Shaping a nanobody against acylphosphatase

The target was acylphosphatase, with this sequence: MCRAHVTVRGRVQGVAFRYFTKEKANSLGVKGWVRNLPDGRVECELEGRVDAVKSLIDFLREGPRLAKVTGLDVEWLEYSGRYNDFRIVF

The starting design was this nanobody: EVQLVESGGGLVQAGGSLRLFCAASGFTVGYDEMAWLRQAPGKRREWVALILIDGETAYADSVKDRFTISRDNAKNTVSLQMNSLKPEDTAIYFCARFKDDEIILWGQGTQVTVSS

Here is the predicted structure of the unmutated complex.
């Protein structure tokens, strides 16, 4: 079990990025949240099995169909156990 | 009243084609992201095709190069052209309206059945 704080740069807003992130997180059993930042980035926190969180990060780096990911920063954090689902937040 | 009404479903042989239509009322389709999703019996509803406000489109891998989503702003409709249909395409197909990357509206759906 692990937790990651991720920020994503590129053409990542207005392209259903948060929708596809939530769908992929649910399929992998990853908990946490995703949101758009005012500066055009996407920010998320991902918590779950190490292999599942790494798979979701790989998905985000690749970018959903219409997204163009130019950069991605990961900060690994201690597992919190605080999340019970994955949500889009504002 | 804000609603989406899907139509055009039916029974078709494998390899055949079908065109689905989605009529919107109470809002203008060109100002929101729109999509088609489908749900086969006993399965989760899955995303099929998406059209963005600027007209860019994306497709699920399972339907890429076989399905085409389009939008007619004059008729306030979204359509899905489905070619080279396979039995695994059998599902109820839903048109959906997105706001802030969440689905906020979909219709009752239209049944598509592909026989071998």

The site on the target included a loop carrying Gly14, Val15 and Ala16, and the adjoining helix with Phe17, Arg18, Tyr19, Phe20 and Lys22. Around these lay Arg11 on a strand and the loop residues Arg65, Leu66, Ile88 and Phe90. The nanobody reached this mixture of hydrophobic and basic side chains mainly through CDR2 and CDR3, with framework Trp47 alongside. Residues are numbered sequentially, without an antibody scheme.

Every structure and outcome here was a computer prediction of binding, and none came from an experiment. Each mutant was built on the best design so far, the incumbent, and compared with it.

The first mutant combined A58F in CDR2 with D101F in CDR3, and its predicted effect was strongly negative. The binder's Ala58 had rested against the target's Arg65 and Leu66. Its Asp101 had nestled against Ala16, Arg18 and Tyr19, hydrogen bonded to the backbone of Phe17 and Arg18, and formed a salt bridge with Arg18. Phenylalanine can make neither polar interaction and might also crowd position 58, but with no reliable pose, the causes could not be separated.

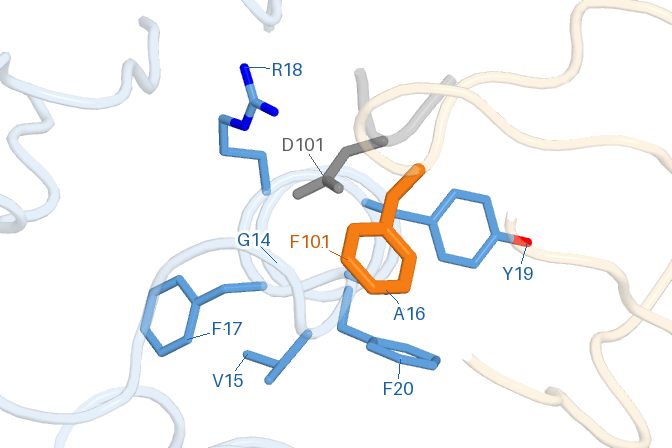
D101F, laid onto the earlier design's pose near target residues Gly14 to Phe20, with the old side chain gray, the new one orange and the target blue. These views use one predicted model apiece and draw its polar contacts as dashes; the text goes by what most predictions agree on, which may be fewer bonds.

Y59D, in CDR2, had a positive predicted effect. The binder's Tyr59 had held the target's Arg65 through a backbone hydrogen bond. Aspartate kept that bond and added a salt bridge to the same arginine, which probably explains the gain. This mutant became the incumbent.

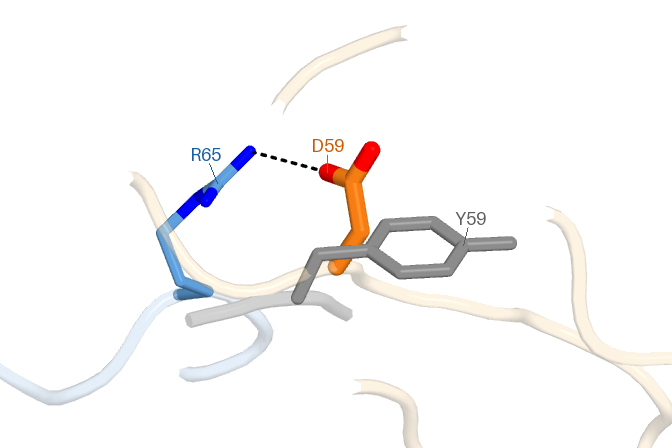
Y59D beside the target's Arg65.

For L52E, also in CDR2, the predicted effect was sharply negative. The binder's Leu52 had packed against the target's Val15 and Leu66, and with glutamate the complex could not be placed confidently. The target's Arg11 was nearby, but burying a charge against two hydrophobic side chains likely cost more than that attraction could repay.

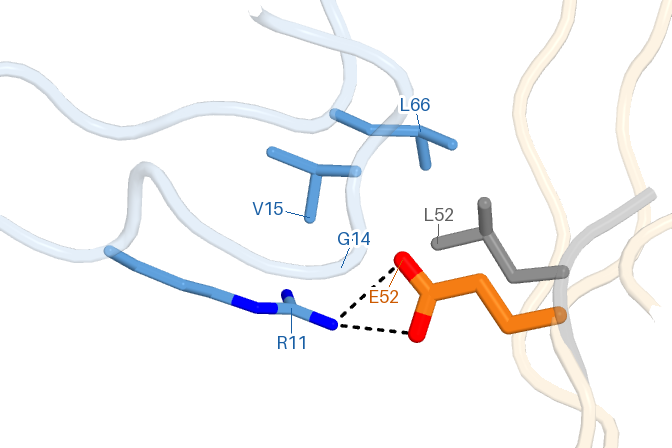
L52E among the target's Arg11, Gly14, Val15 and Leu66.

Pairing E56D with D101W gave a large negative predicted effect. The binder's Glu56 had formed a salt bridge with the target's Arg11, which the shorter aspartate might struggle to reach. Tryptophan meanwhile removed the carboxylate that had engaged the target's helix. No dependable pose emerged, so either mutation could have been responsible.

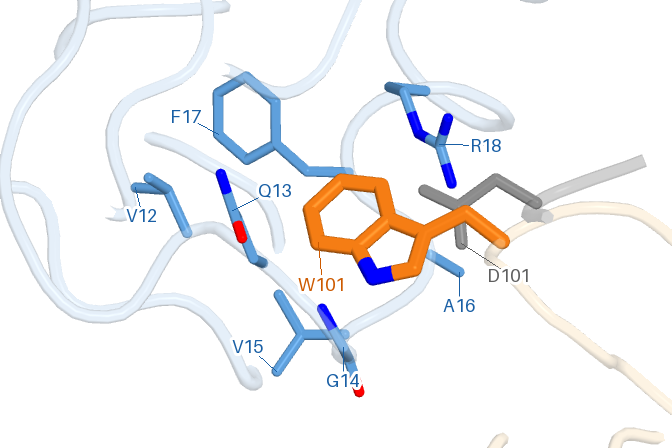
D101W with target residues Val12 to Arg18.

F98M and E102L, both in CDR3, together had a positive predicted effect. The binder's Met98 packed on the target's Tyr19, as phenylalanine had. In the incumbent, Glu102 had touched the target's Ile88 and made a salt bridge with Lys22; leucine gave up the bridge but packed against both Ile88 and Phe90. Covering that hydrophobic patch may have been worth more than the ion pair, although neither mutation was tried alone. Both were carried forward.

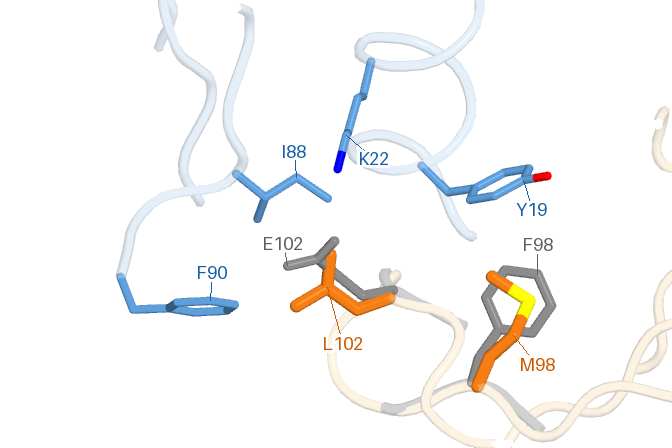
E102L and F98M with the target's Tyr19, Lys22, Ile88 and Phe90.

The predicted effect of D59F with D101E was strongly negative. Phenylalanine at binder position 59 only brushed the target's Arg65, losing both the salt bridge and the backbone bond. Glu101 kept the bridge to Arg18, but its backbone partners became Ala16, Arg18 and Tyr19. Elsewhere, the binder's Leu52 came away from Val15. The lost hold on Arg65 was a plausible cause, though the longer acid may also have shifted the fit.

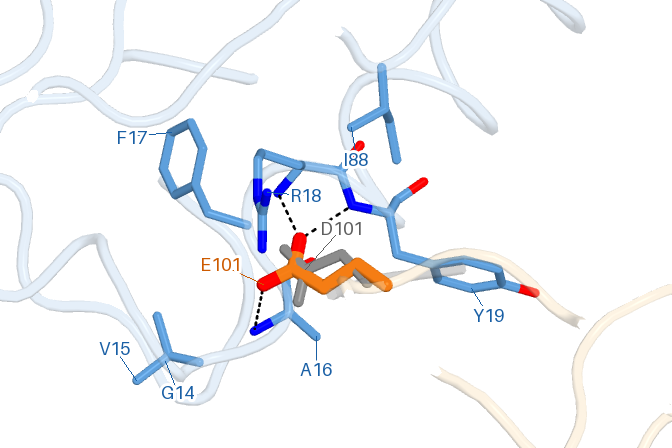
D101E with the target's Gly14 to Tyr19 and Ile88.

M98A with D100S was also heavily negative in its predicted effect. The binder's Met98 had leaned on the target's Tyr19, and Asp100 on Phe90. Shortening both presumably withdrew support from CDR3, but the mutant had no trustworthy pose in which to check this.

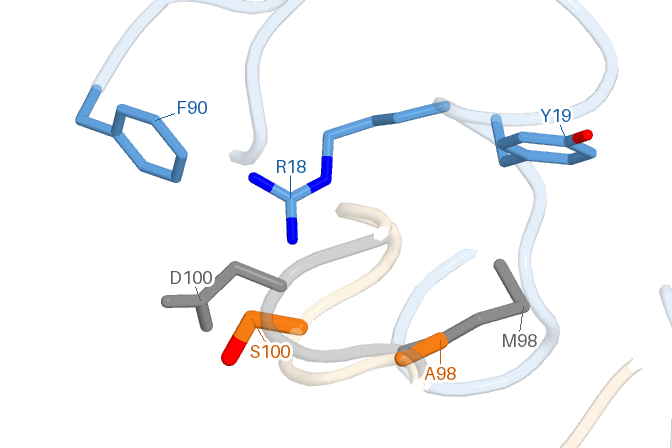
D100S and M98A near the target's Arg18, Tyr19 and Phe90.

D100N and L102W came next, with a large negative predicted effect. Both binder positions had packed on the target's Phe90, and Leu102 on Ile88 as well. Asparagine removed a negative charge near the target's Arg18, while tryptophan may have been too bulky for the space leucine filled. The pose was too uncertain to distinguish these possibilities.

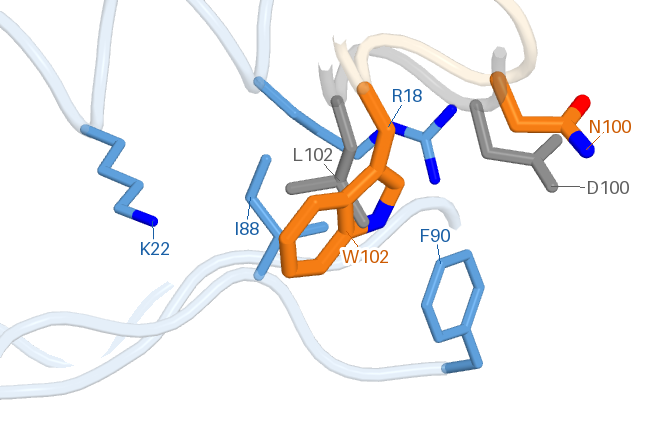
L102W and D100N near the target's Arg18, Lys22, Ile88 and Phe90.

For L50I with I103V, the predicted effect was negative. The binder's Leu50 had packed against the target's Phe20, whereas isoleucine only grazed Ala16 and Leu66. Trimming Ile103 to valine left it scarcely in reach of Tyr19. Both side chains remained hydrophobic, so shape and reach seemed to matter here too.

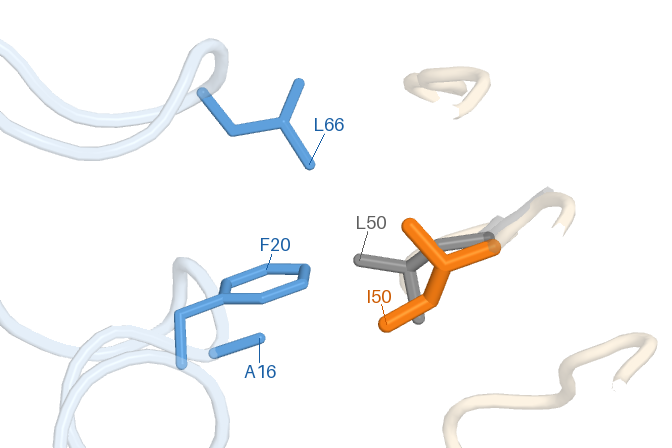
L50I with the target's Ala16, Phe20 and Leu66.

M98L with K99R produced a strongly negative predicted effect. The binder's Met98 had packed on the target's Tyr19, while Lys99 had no consistent partner. Branched leucine might fit less readily than flexible methionine, or arginine might have disturbed CDR3. No credible pose resulted, and the earlier contacts did not explain so large a loss.

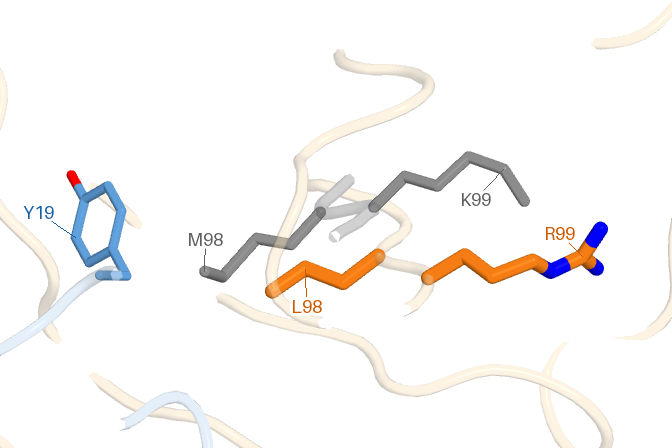
M98L and K99R near the target's Tyr19.

The triple mutant E33L, A58S and D101F had a severely negative predicted effect. The binder's Glu33, in CDR1, had only skimmed the target's Gly14, Val15 and Ala16, and Ala58 had packed on Arg65 and Leu66. Once again an aromatic ring replaced Asp101, and once again the pose was unresolved. That pattern suggested the polar bonds to the helix mattered, without isolating them.

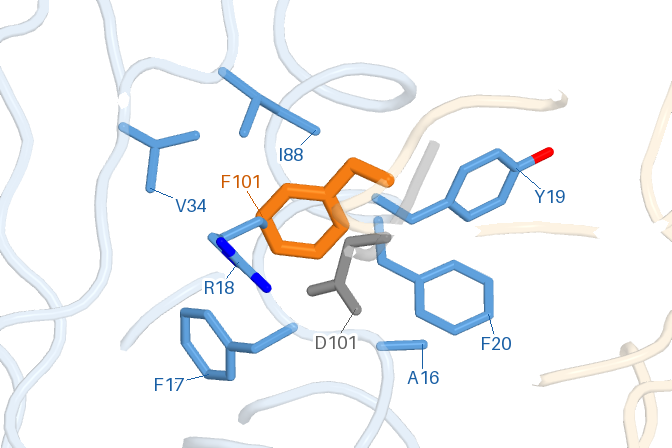
D101F, laid onto the earlier design's pose, with the target's Ala16 to Phe20, Val34 and Ile88.

With E56G, D59G and D101E, the predicted effect was again strongly negative. The two glycines erased the salt bridges to the target's Arg11 and Arg65, along with the backbone bond at position 59, and the binder's Ala58 lost its packing on Arg65. Glu101 still bonded to the target's backbone and Arg18. Stripping CDR2 of these acids, and perhaps making it floppier, was the likelier source of the damage.

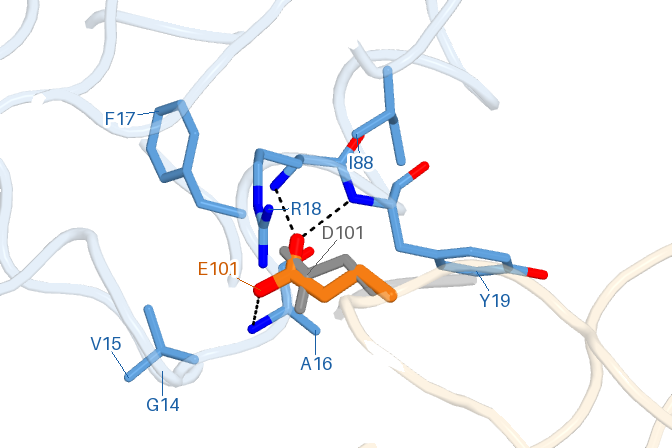
D101E beside the target's Gly14 to Tyr19 and Ile88.

A58T alone had an essentially neutral predicted effect. The binder's alanine had packed on the target's Arg65 and Leu66, and threonine packed on Leu66 only. The position evidently had room for a slightly larger side chain, with no clear benefit, and the incumbent stayed.

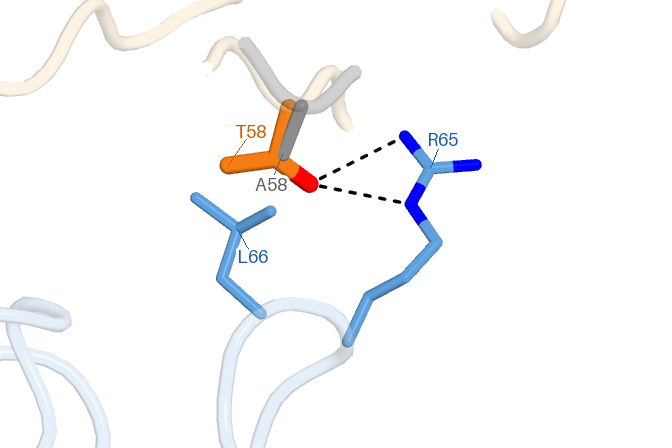
A58T beside the target's Arg65 and Leu66.

Combining L52S, A58G and D100Q led to a large negative predicted effect. The binder's Ser52 lost the packing on the target's Val15 and Leu66, Gly58 hardly reached Leu66, and Leu50 parted from Phe20. The binder's Lys64 also came close to the like-charged Arg65 of the target. Gln100 stayed on Phe90 and gained a backbone hydrogen bond to Arg18, but that apparently could not make up for the loosened CDR2.

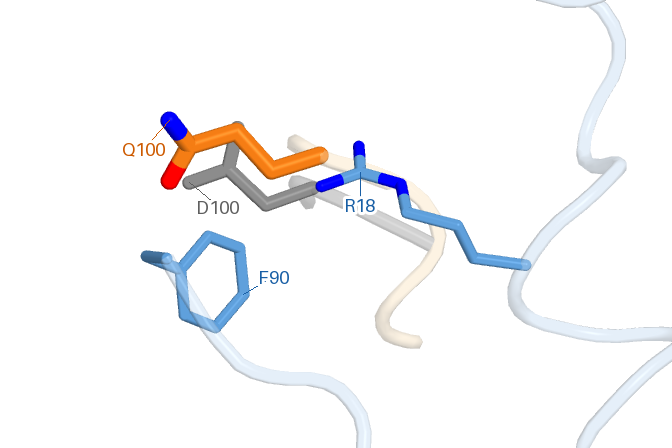
D100Q with the target's Arg18 and Phe90.

E33A with L52V had a positive predicted effect. The binder's Ala33 made no lasting contact, where glutamate had grazed the target's Gly14 to Ala16. Val52 kept Leu66 but let go of Val15, and the binder's Glu56 now packed on Leu66 too. Removing an unpaired charge from beside a nonpolar loop may have helped, while valine preserved the hydrophobic character that glutamate and serine had lacked at position 52. The pair passed into the incumbent together.

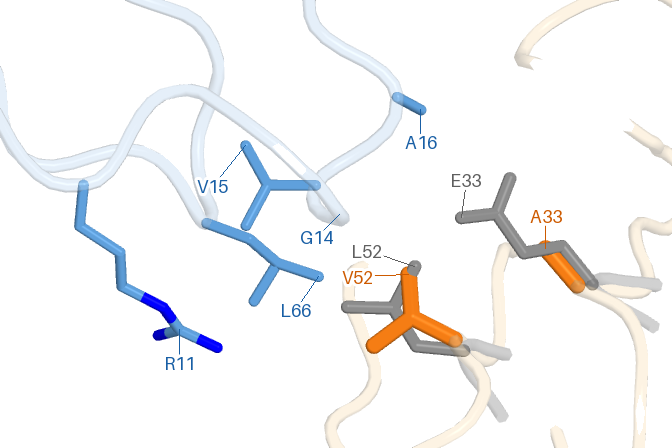
L52V and E33A with the target's Arg11, Gly14, Val15, Ala16 and Leu66.

For D54A, A58T and I103L, the predicted effect was positive. The binder's Ala54 surrendered a salt bridge to the target's Arg11, Thr58 packed on Leu66, and Leu103 took over isoleucine's contact with Tyr19. Elsewhere the binder's Trp47 gained packing on Tyr19, Leu50 on Ala16 and Val52 on Val15, suggesting a snugger hydrophobic fit. A58T had been neutral on an earlier incumbent, so the gain may have come from the other mutations or from the combination. All three were kept.

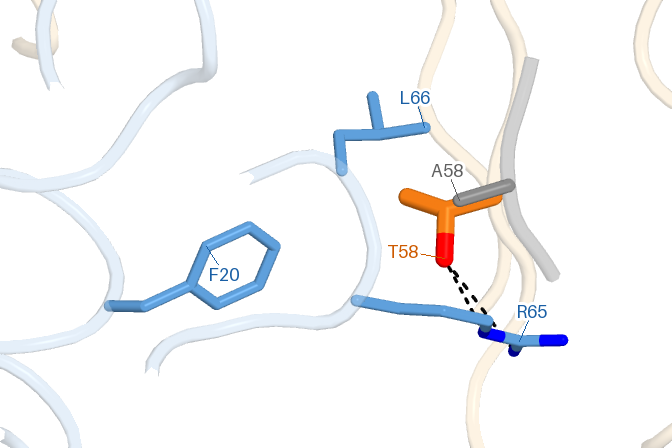
A58T with the target's Phe20, Arg65 and Leu66.

The predicted effect of D59T, D101W and L103N was strongly negative. These mutations removed the binder's acids facing the target's Arg65 and Arg18, and put a polar amide where leucine had met Tyr19. Any of them could have hurt, and the mutant found no convincing pose.

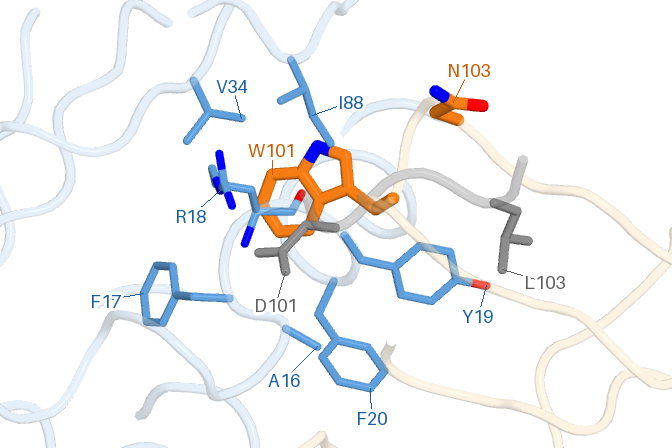
D101W and L103N, laid onto the earlier design's pose, with the target's Ala16 to Phe20, Val34 and Ile88.

L50F, on its own, had a negative predicted effect. The binder's Leu50 had packed on the target's Ala16, and phenylalanine moved that contact to Tyr19 and Phe20. The ring may have intruded where the binder's Trp47 already lay, though the contacts alone did not establish why it fared worse.

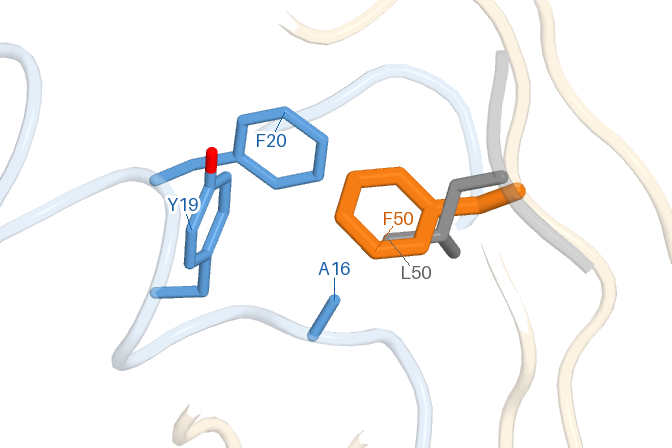
L50F with the target's Ala16, Tyr19 and Phe20.

The best design therefore carried E33A, L52V, D54A, A58T, Y59D, F98M, E102L and I103L. It had a confidently modelled interface, and its predicted binding was far better than that of the starting nanobody.

Its sequence was: EVQLVESGGGLVQAGGSLRLFCAASGFTVGYDAMAWLRQAPGKRREWVALIVIAGETTDADSVKDRFTISRDNAKNTVSLQMNSLKPEDTAIYFCARMKDDLLILWGQGTQVTVSS

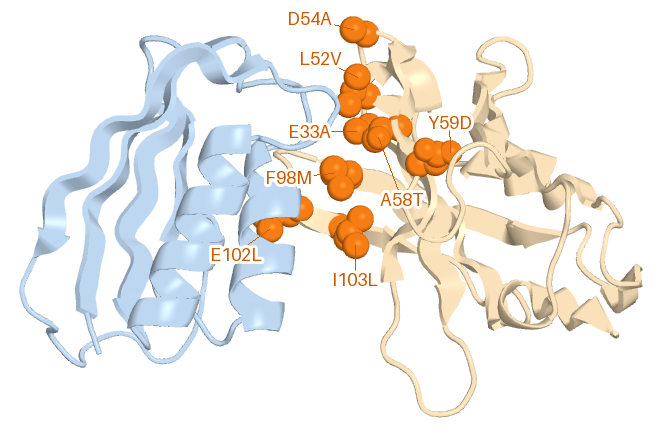
The whole final complex, with the target pale blue, the binder pale orange and side chains that differ from the start as orange spheres.

Taken together, the predictions favored acids placed against the target's arginines: binder Asp59 at Arg65, Glu56 at Arg11, and Asp101 at Arg18 and the neighboring backbone. The case for Asp59 was the most direct, since it helped as a single mutation. Every mutant that replaced Glu56, Asp100 or Asp101 fared far worse, although each carried other mutations too. Some salt bridges were dispensable, as those from positions 54 and 102 disappeared in improved designs.

Among those polar anchors, the predictions favored hydrophobic side chains of moderate size. Binder Leu50 suited the target's Ala16, Val52 suited Val15 and Leu66, and alanine or threonine at 58 suited Leu66. Met98, Leu103 and framework Trp47 covered Tyr19, with Trp47 also on Phe20, while Leu102 covered Ile88 and joined Asp100 on Phe90. The predictions argued against a charge at position 52 and phenylalanine at 50 and, less directly, against aromatic rings at 101, tryptophan at 102, and shrinking the packing residues until they no longer reached the target.